Our target was a nuclear transport factor 2 family protein from Actinomycetes.

Target sequence: MSTPATVLTPSTESASEALRSLYTALAAGDVAGVTARLHPDVVVVEPHELPYGGIHQGRDAFLHNVLGVMMSHAAVTLETFELYEGADGATGVLHGTLTAHTSGEQLPLHMVEVHRITDGRSTRMEIYLENPAALAAFYRRNPAPASA

Starting nanobody, numbered sequentially along the chain: QVQLVESGGGLVQAGDSLRLSCAASGRTDGIYAMAWFRQAPGKEREFVAAIQWFGDSTYYADSVRGRFTISKDNAKNTVNLRMNSLKSEDTAIYYCAAIERFGVALGAPPSAYDYWGQGTQVTVSS

Predicted complex (target, then binder):
Amino acid sequence: MSTPATVLTPSTESASEALRSLYTALAAGDVAGVTARLHPDVVVVEPHELPYGGIHQGRDAFLHNVLGVMMSHAAVTLETFELYEGADGATGVLHGTLTAHTSGEQLPLHMVEVHRITDGRSTRMEIYLENPAALAAFYRRNPAPASA
Amino acid sequence: QVQLVESGGGLVQAGDSLRLSCAASGRTDGIYAMAWFRQAPGKEREFVAAIQWFGDSTYYADSVRGRFTISKDNAKNTVNLRMNSLKSEDTAIYYCAAIERFGVALGAPPSAYDYWGQGTQVTVSS
């Protein structure tokens, strides 16, 4: 082993590694994997233009009122993500595609997520969209499938 | 790791109503959607209704739309099927099923479902 004597053994996951785990789970559709990377009290801030715009308090609120609403309109494919380590979290730059369930219409999704990360879990997520008006219009053109 | 148990089946007359319930237990934190399927003697299992677990979206087979209502109680980990105006053609074993992955459209075929209950018999006599 050629490790220098003064090198400390890494013992903790970086914020970028935690965020990579979150996005890997998201790309795989792994609900349990996504849930494991969100603090129960996570605060999520969405662009006000969206039907789920504003501040969401808690993991359950995010899953039900943000992710659930988005998925009711369209399938989401996460194509690429890039990660940038910050002082108390990490930032993800994401490219994906929405495909409307009813029409098959596709919309490119380009966004930035700024995460505050503590003990491998996101405690705050701020969502910034390249074109929030286009996404809001996409949802209006493509309502969730009819209920009974 | 997820167990699904149906209840509420029975023998009823055409035109009657029944309410089925499905209780989920085990590792339920990964459930995206739950659904009801049914299988009549000599036929393949067919989709009845589905509901998104993290949201309010529902989807129904054409044969039951307007007569059946799917609903959920996330706190109790249950999904229910209220069946009104029952017909003899509704006679079947009714199965509860769950999808563990998001991104799957409601109304997906049986192969998309990860967990299945044992079924409950509904018999509609004329």

Every structure and binding change here came from computational prediction, not from observation.

## Trial 1

With Q52E and R101T, the predicted interaction was severely undermined, and the binder could not be placed reliably. Its Q52 had rested against target G68 and hydrogen-bonded to that backbone, while R101 only grazed the target. Glutamate lacks glutamine's donor group, a plausible cause, although the two mutations were not separated.

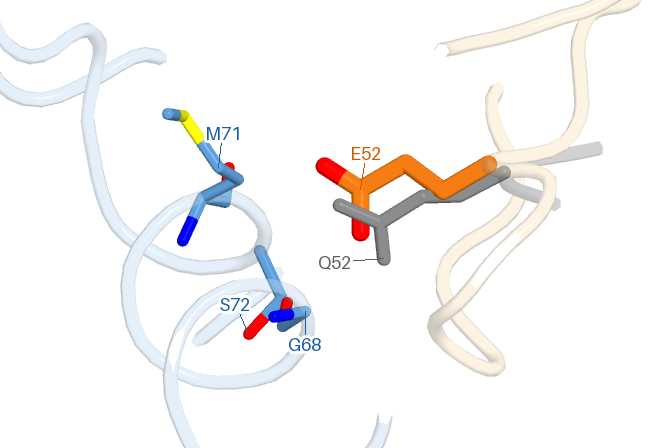
Q52E near target G68, M71 and S72, with the old side chain gray, the new one orange and the target blue. Each close-up shows one of several predicted models, with close polar atoms joined by dashes; a bond that most other predictions lack is treated as absent in the text.

## Trial 2

Edited by D29N, I31P and F102H, the binder was predicted to bind far less strongly, with no dependable placement. Its D29 and I31 had been peripheral, but F102 in CDR3 had nestled among target L26, G29, V31, V34 and M71. Histidine was probably too polar for that greasy patch.

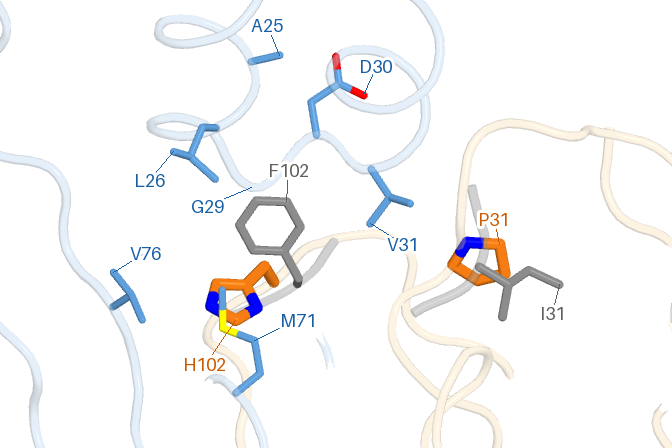
F102H and I31P laid onto the earlier pose, near target L26, G29, V31 and M71.

## Trial 3

Carrying Y32F and T58S, the binder was expected to attach more firmly, and it became the working design. In CDR1, its Y32 had leaned on target M71; phenylalanine reached V31 too. Shedding the hydroxyl may have suited these nonpolar neighbours. Binder position 58 still only skimmed the target's tail.

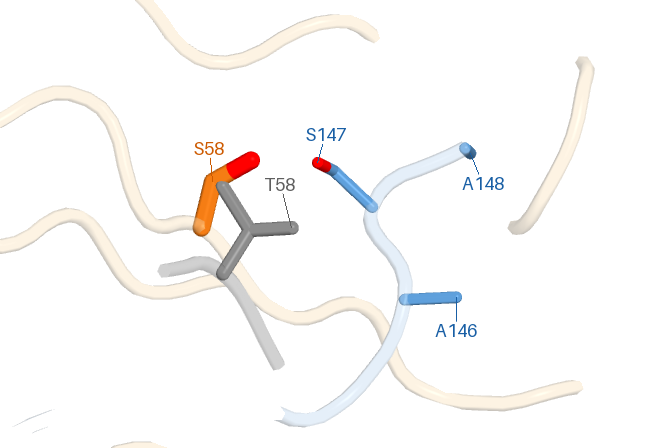
T58S beside target A146, S147 and A148.

## Trial 4

F54E, G55D and G103T amounted to a large predicted setback, leaving the binding mode uncertain. In CDR2, binder F54 had lain against target V31, L63 and H64, and the G55 backbone had hydrogen-bonded to H64. Charge on that largely hydrophobic surface was probably costly, as replacing either glycine may have been.

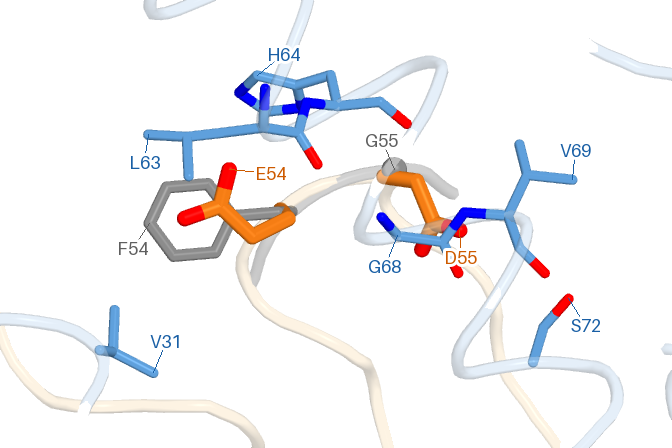
F54E and G55D laid onto the earlier pose, near target V31, L63 and H64.

## Trial 5

The binder with S57G, S58T and A112V was predicted to bind more avidly than the working design, and replaced it. The contacts did not explain why. Binder position 57 loosened its hold on target S72, framework Y60 let go of target S147 and A148, and V112 made no lasting contact. Position 58 returned to threonine.

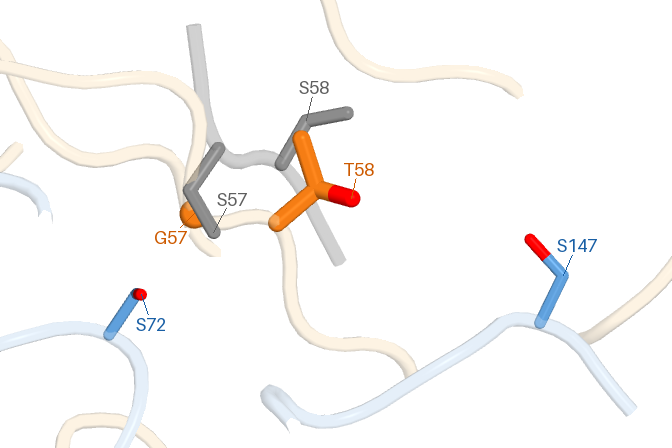
S58T and S57G near target S72 and S147.

## Trial 6

For G30L, F54L and G103S, predicted affinity went sharply down, and no convincing complex emerged. Leucine kept binder position 54 hydrophobic, but perhaps could not span target V31, L63 and H64 as the ring had. Both glycines had also sat near the target, so crowding was another possibility.

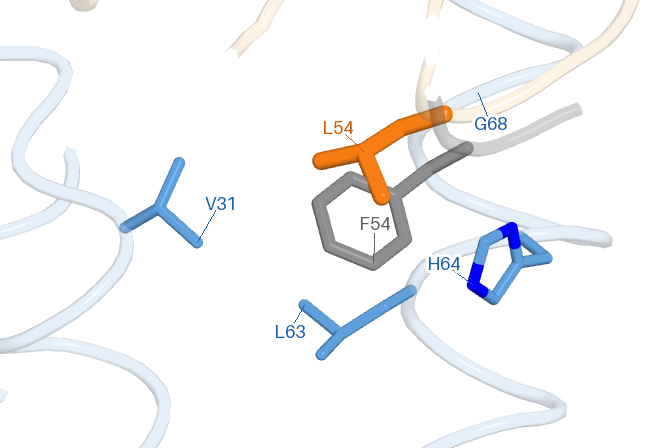
F54L near target V31, L63 and H64.

## Trial 7

G30P, F32H and F54L greatly weakened the modelled interaction, and the binder's position became uncertain. Its F32 and F54 had both touched target V31, so that patch lost two phenyl rings at once. Proline may also have constrained the CDR1 backbone.

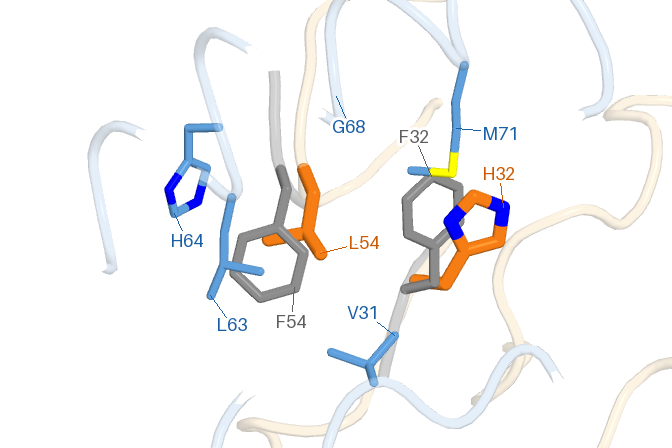
F54L and F32H near target V31, L63, H64 and M71.

## Trial 8

Given G30R, T58S and F102E, the binder was expected to bind much less strongly, and it found no reliable fit. Serine 58 had been tolerated earlier. Binder F102, whose neighbours now included target L67, was the likelier problem, since burying a carboxylate among hydrophobic side chains is expensive.

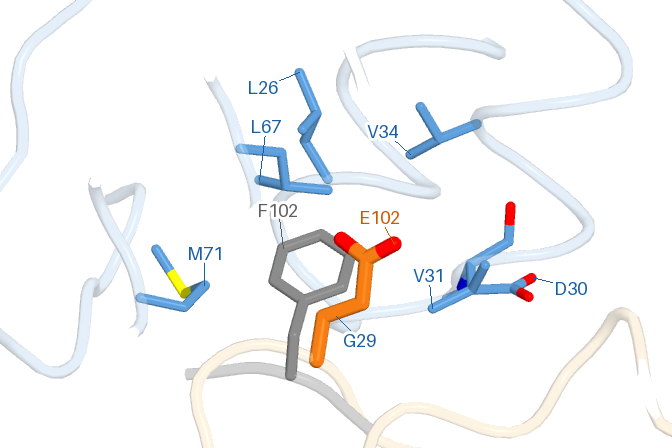
F102E laid onto the earlier pose, near target L26, V31, V34, L67 and M71.

## Trial 9

With T58L, E100Q and G103S, predicted attachment was far less firm. Binder L58 gained contact with target S147, Q100 brushed target D30, and S103 brushed target A28 and G29. Meanwhile, binder F32 lost target V31. Those additions at the rim may have disturbed the hydrophobic centre.

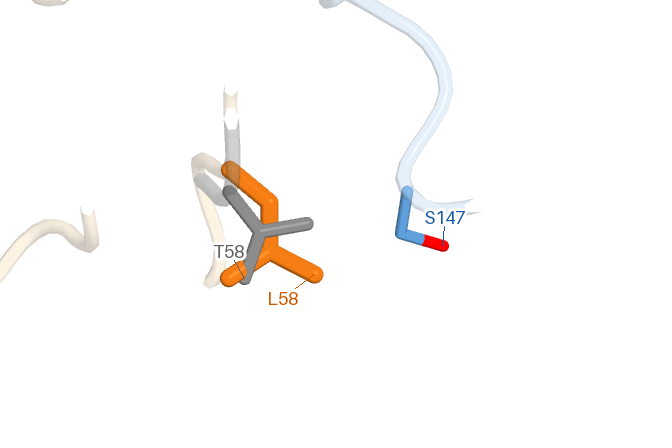
T58L beside target S147.

## Trial 10

F32I and R101G brought a major computed setback, with no trustworthy placement. Binder F32 had bridged target V31 and M71, which branched isoleucine might not manage. Binder R101 had only skirted target A28 and G29, but glycine there could have loosened CDR3 right beside F102.

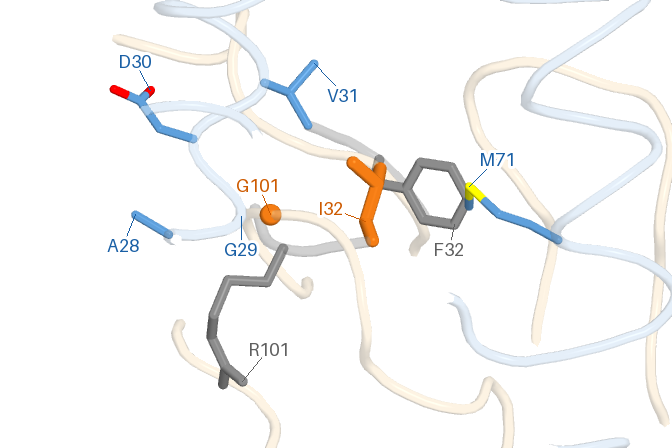
F32I and R101G near target A28, G29, V31 and M71.

## Trial 11

The binder bearing G30A, G103S and A105E was predicted to bind far less avidly than the working design. Yet its S103 gained a hydrogen bond to the target's V76 backbone, its Y60 regained target A148, and its positions 30 and 105 kept their light contacts. The cause was unclear; perhaps the loops needed glycine's backbone freedom.

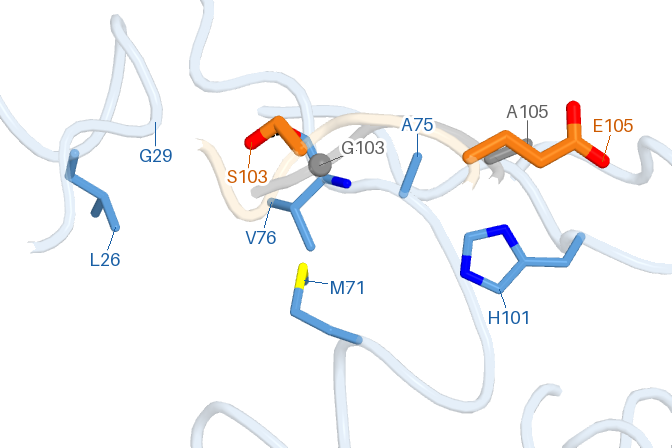
G103S and A105E near target A75, V76 and H101.

## Trial 12

For A108S and S111D, predicted affinity stayed about level, and we kept the working design. Neither of these binder CDR3 positions held a steady target contact before or after, which probably explained their tolerance.

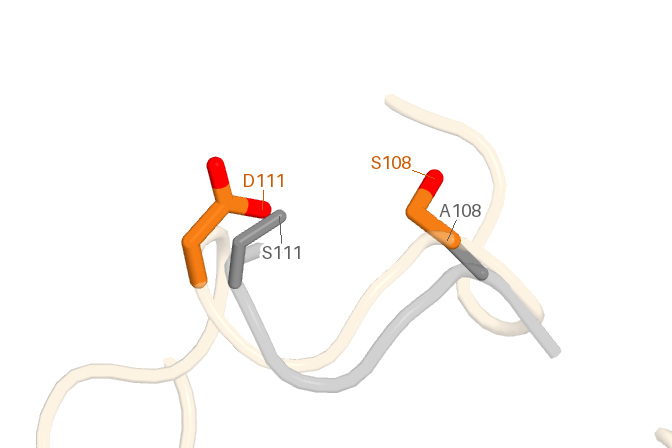
A108S and S111D, with no target residue close enough to draw.

## Trial 13

F54R, Y59L and G103P badly undermined the predicted interaction, leaving no credible arrangement. The binder gave up the ring on target V31, L63 and H64, along with Y59, which had rested on target P145. Positive charge at binder position 54 seemed no more welcome than negative, though proline could also have distorted CDR3.

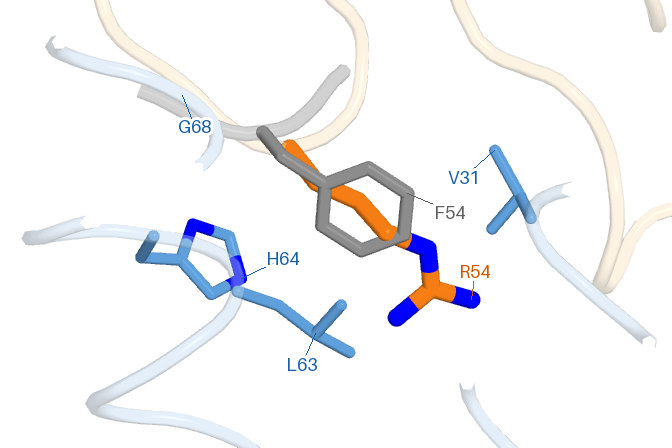
F54R laid onto the earlier pose, near target V31, L63 and H64.

## Trial 14

Edited by F102Q, V104I and A105T, the binder was predicted to bind far less strongly, and its placement was doubtful. Its V104 and A105 had only grazed the target around H101. Suspicion therefore fell on position 102, where another polar residue faced the target's hydrophobic patch.

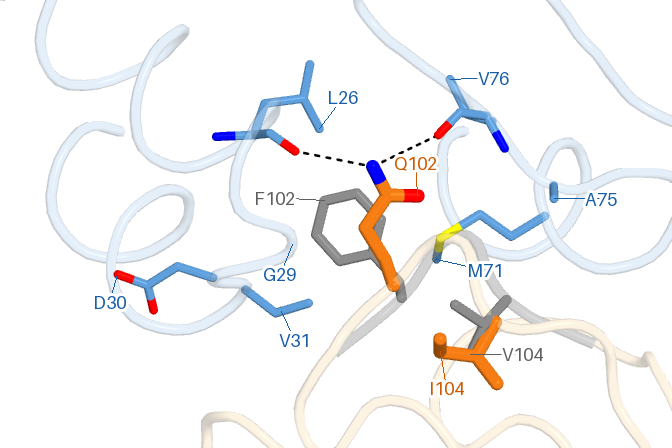
F102Q and V104I near target L26, V31, M71 and A75.

## Trial 15

Carrying Y59Q, F102M and G103Y, the binder was expected to attach less firmly, a plain loss rather than a large one. Its M102 kept the backbone hydrogen bond to target G29 and several hydrophobic contacts, but lost V34 and M71. Binder Y103 reached target M71, A75 and V76 and hydrogen-bonded to the L26 backbone, while Q59 loosened from target P145. Staying hydrophobic at 102 may have limited the damage.

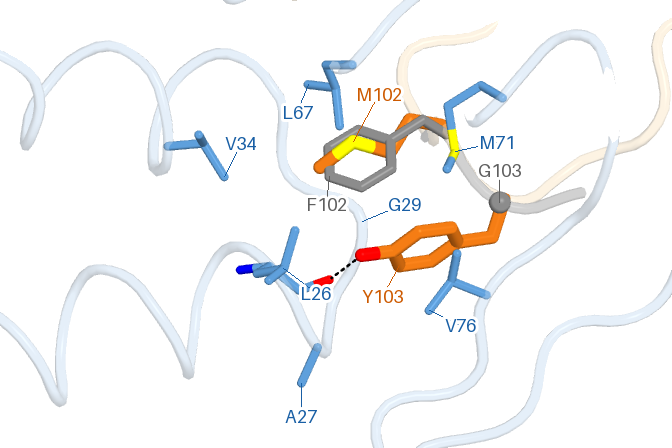
F102M and G103Y near target L26, V34, M71 and V76.

## Trial 16

W53K, A105D and S111D gave a predicted improvement and were carried into the working design. Binder positions 53 and 105 still only brushed target H64 and H101, respectively, and 111 made no steady contact. Aspartate near histidine could be favourable, but the contacts offered no clear explanation, and no single mutation earned the credit.

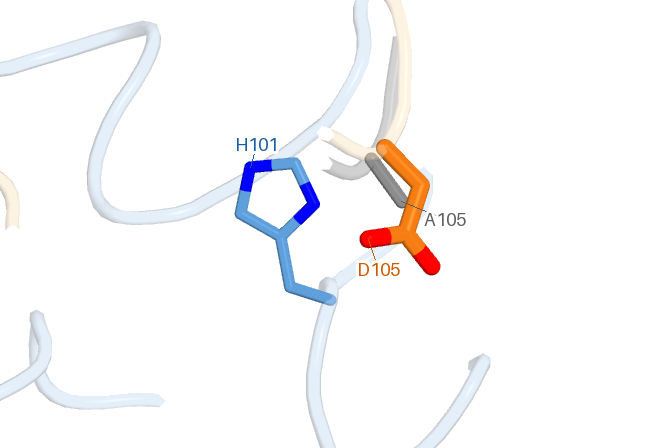
A105D beside target H101.

## Trial 17

The binder with G30K, K53W and E100N was expected to bind far less avidly than the working design. Its K30 pressed against target A32 and its R101 against target G29, but its G55 lost the hydrogen bond to target H64 and its F102 lost contact with target D30. Tryptophan 53 had served in earlier working designs, so I suspected positions 30 and 100 more.

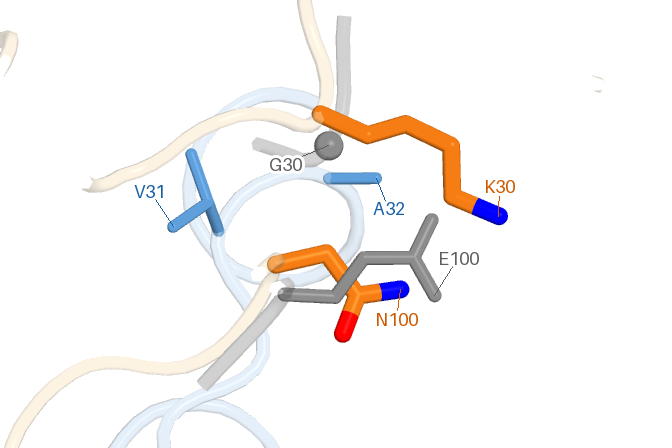
E100N and G30K near target V31 and A32.

## Trial 18

For F54D and D56E, predicted affinity fell steeply. Binder E56 gained a hydrogen bond to target H64, but D54 retained only L63 of the ring's three partners, and binder F102 lost target D30. One new polar bond apparently could not repay the lost hydrophobic coverage.

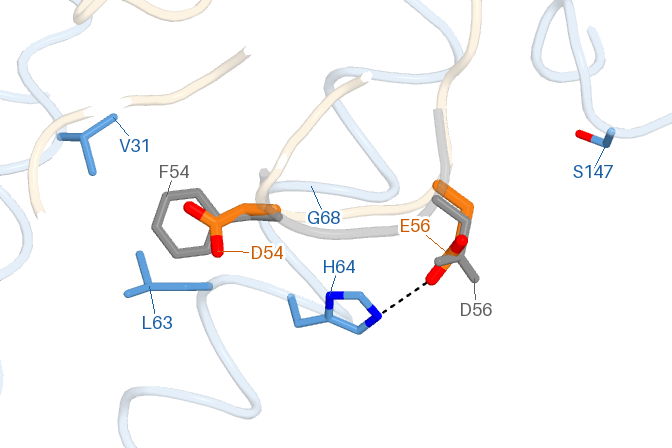
F54D and D56E near target V31, L63 and H64.

## The resulting design

The best design came from trial 16, carrying Y32F, W53K, S57G, A105D, S111D and A112V. It was predicted to bind far better than the start, with a confidently modelled interface.

Final sequence: QVQLVESGGGLVQAGDSLRLSCAASGRTDGIFAMAWFRQAPGKEREFVAAIQKFGDGTYYADSVRGRFTISKDNAKNTVNLRMNSLKSEDTAIYYCAAIERFGVDLGAPPDVYDYWGQGTQVTVSS

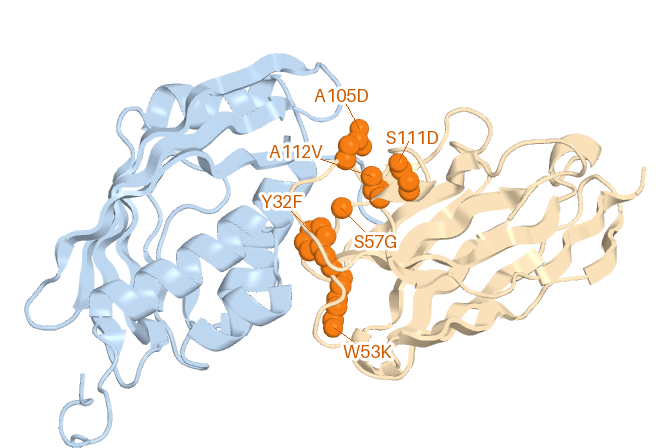
The final complex, target pale blue and binder pale orange, with side chains that differ from the start as orange spheres.

So what did this target want? The predictions favoured three binder phenylalanines converging on target V31. F32 also covered target M71, and F54 covered target L63 and H64. F102 lay among target L26, V34, L67 and M71, with a backbone hydrogen bond to G29. Around them, binder Q52 hydrogen-bonded to the target backbone at G68 and S72, the binder's G55 backbone bonded to target H64, and binder Y59 rested on target P145.

The predictions also favoured keeping the binder's glycines at 30 and 103, and placing new charges at the periphery, as at 53, 105 and 111. They argued against polar, charged or aliphatic replacements for the three rings, and against trading central contacts for extra ones at the rim. Because mutations always came in groups, these position-by-position preferences remained inferences.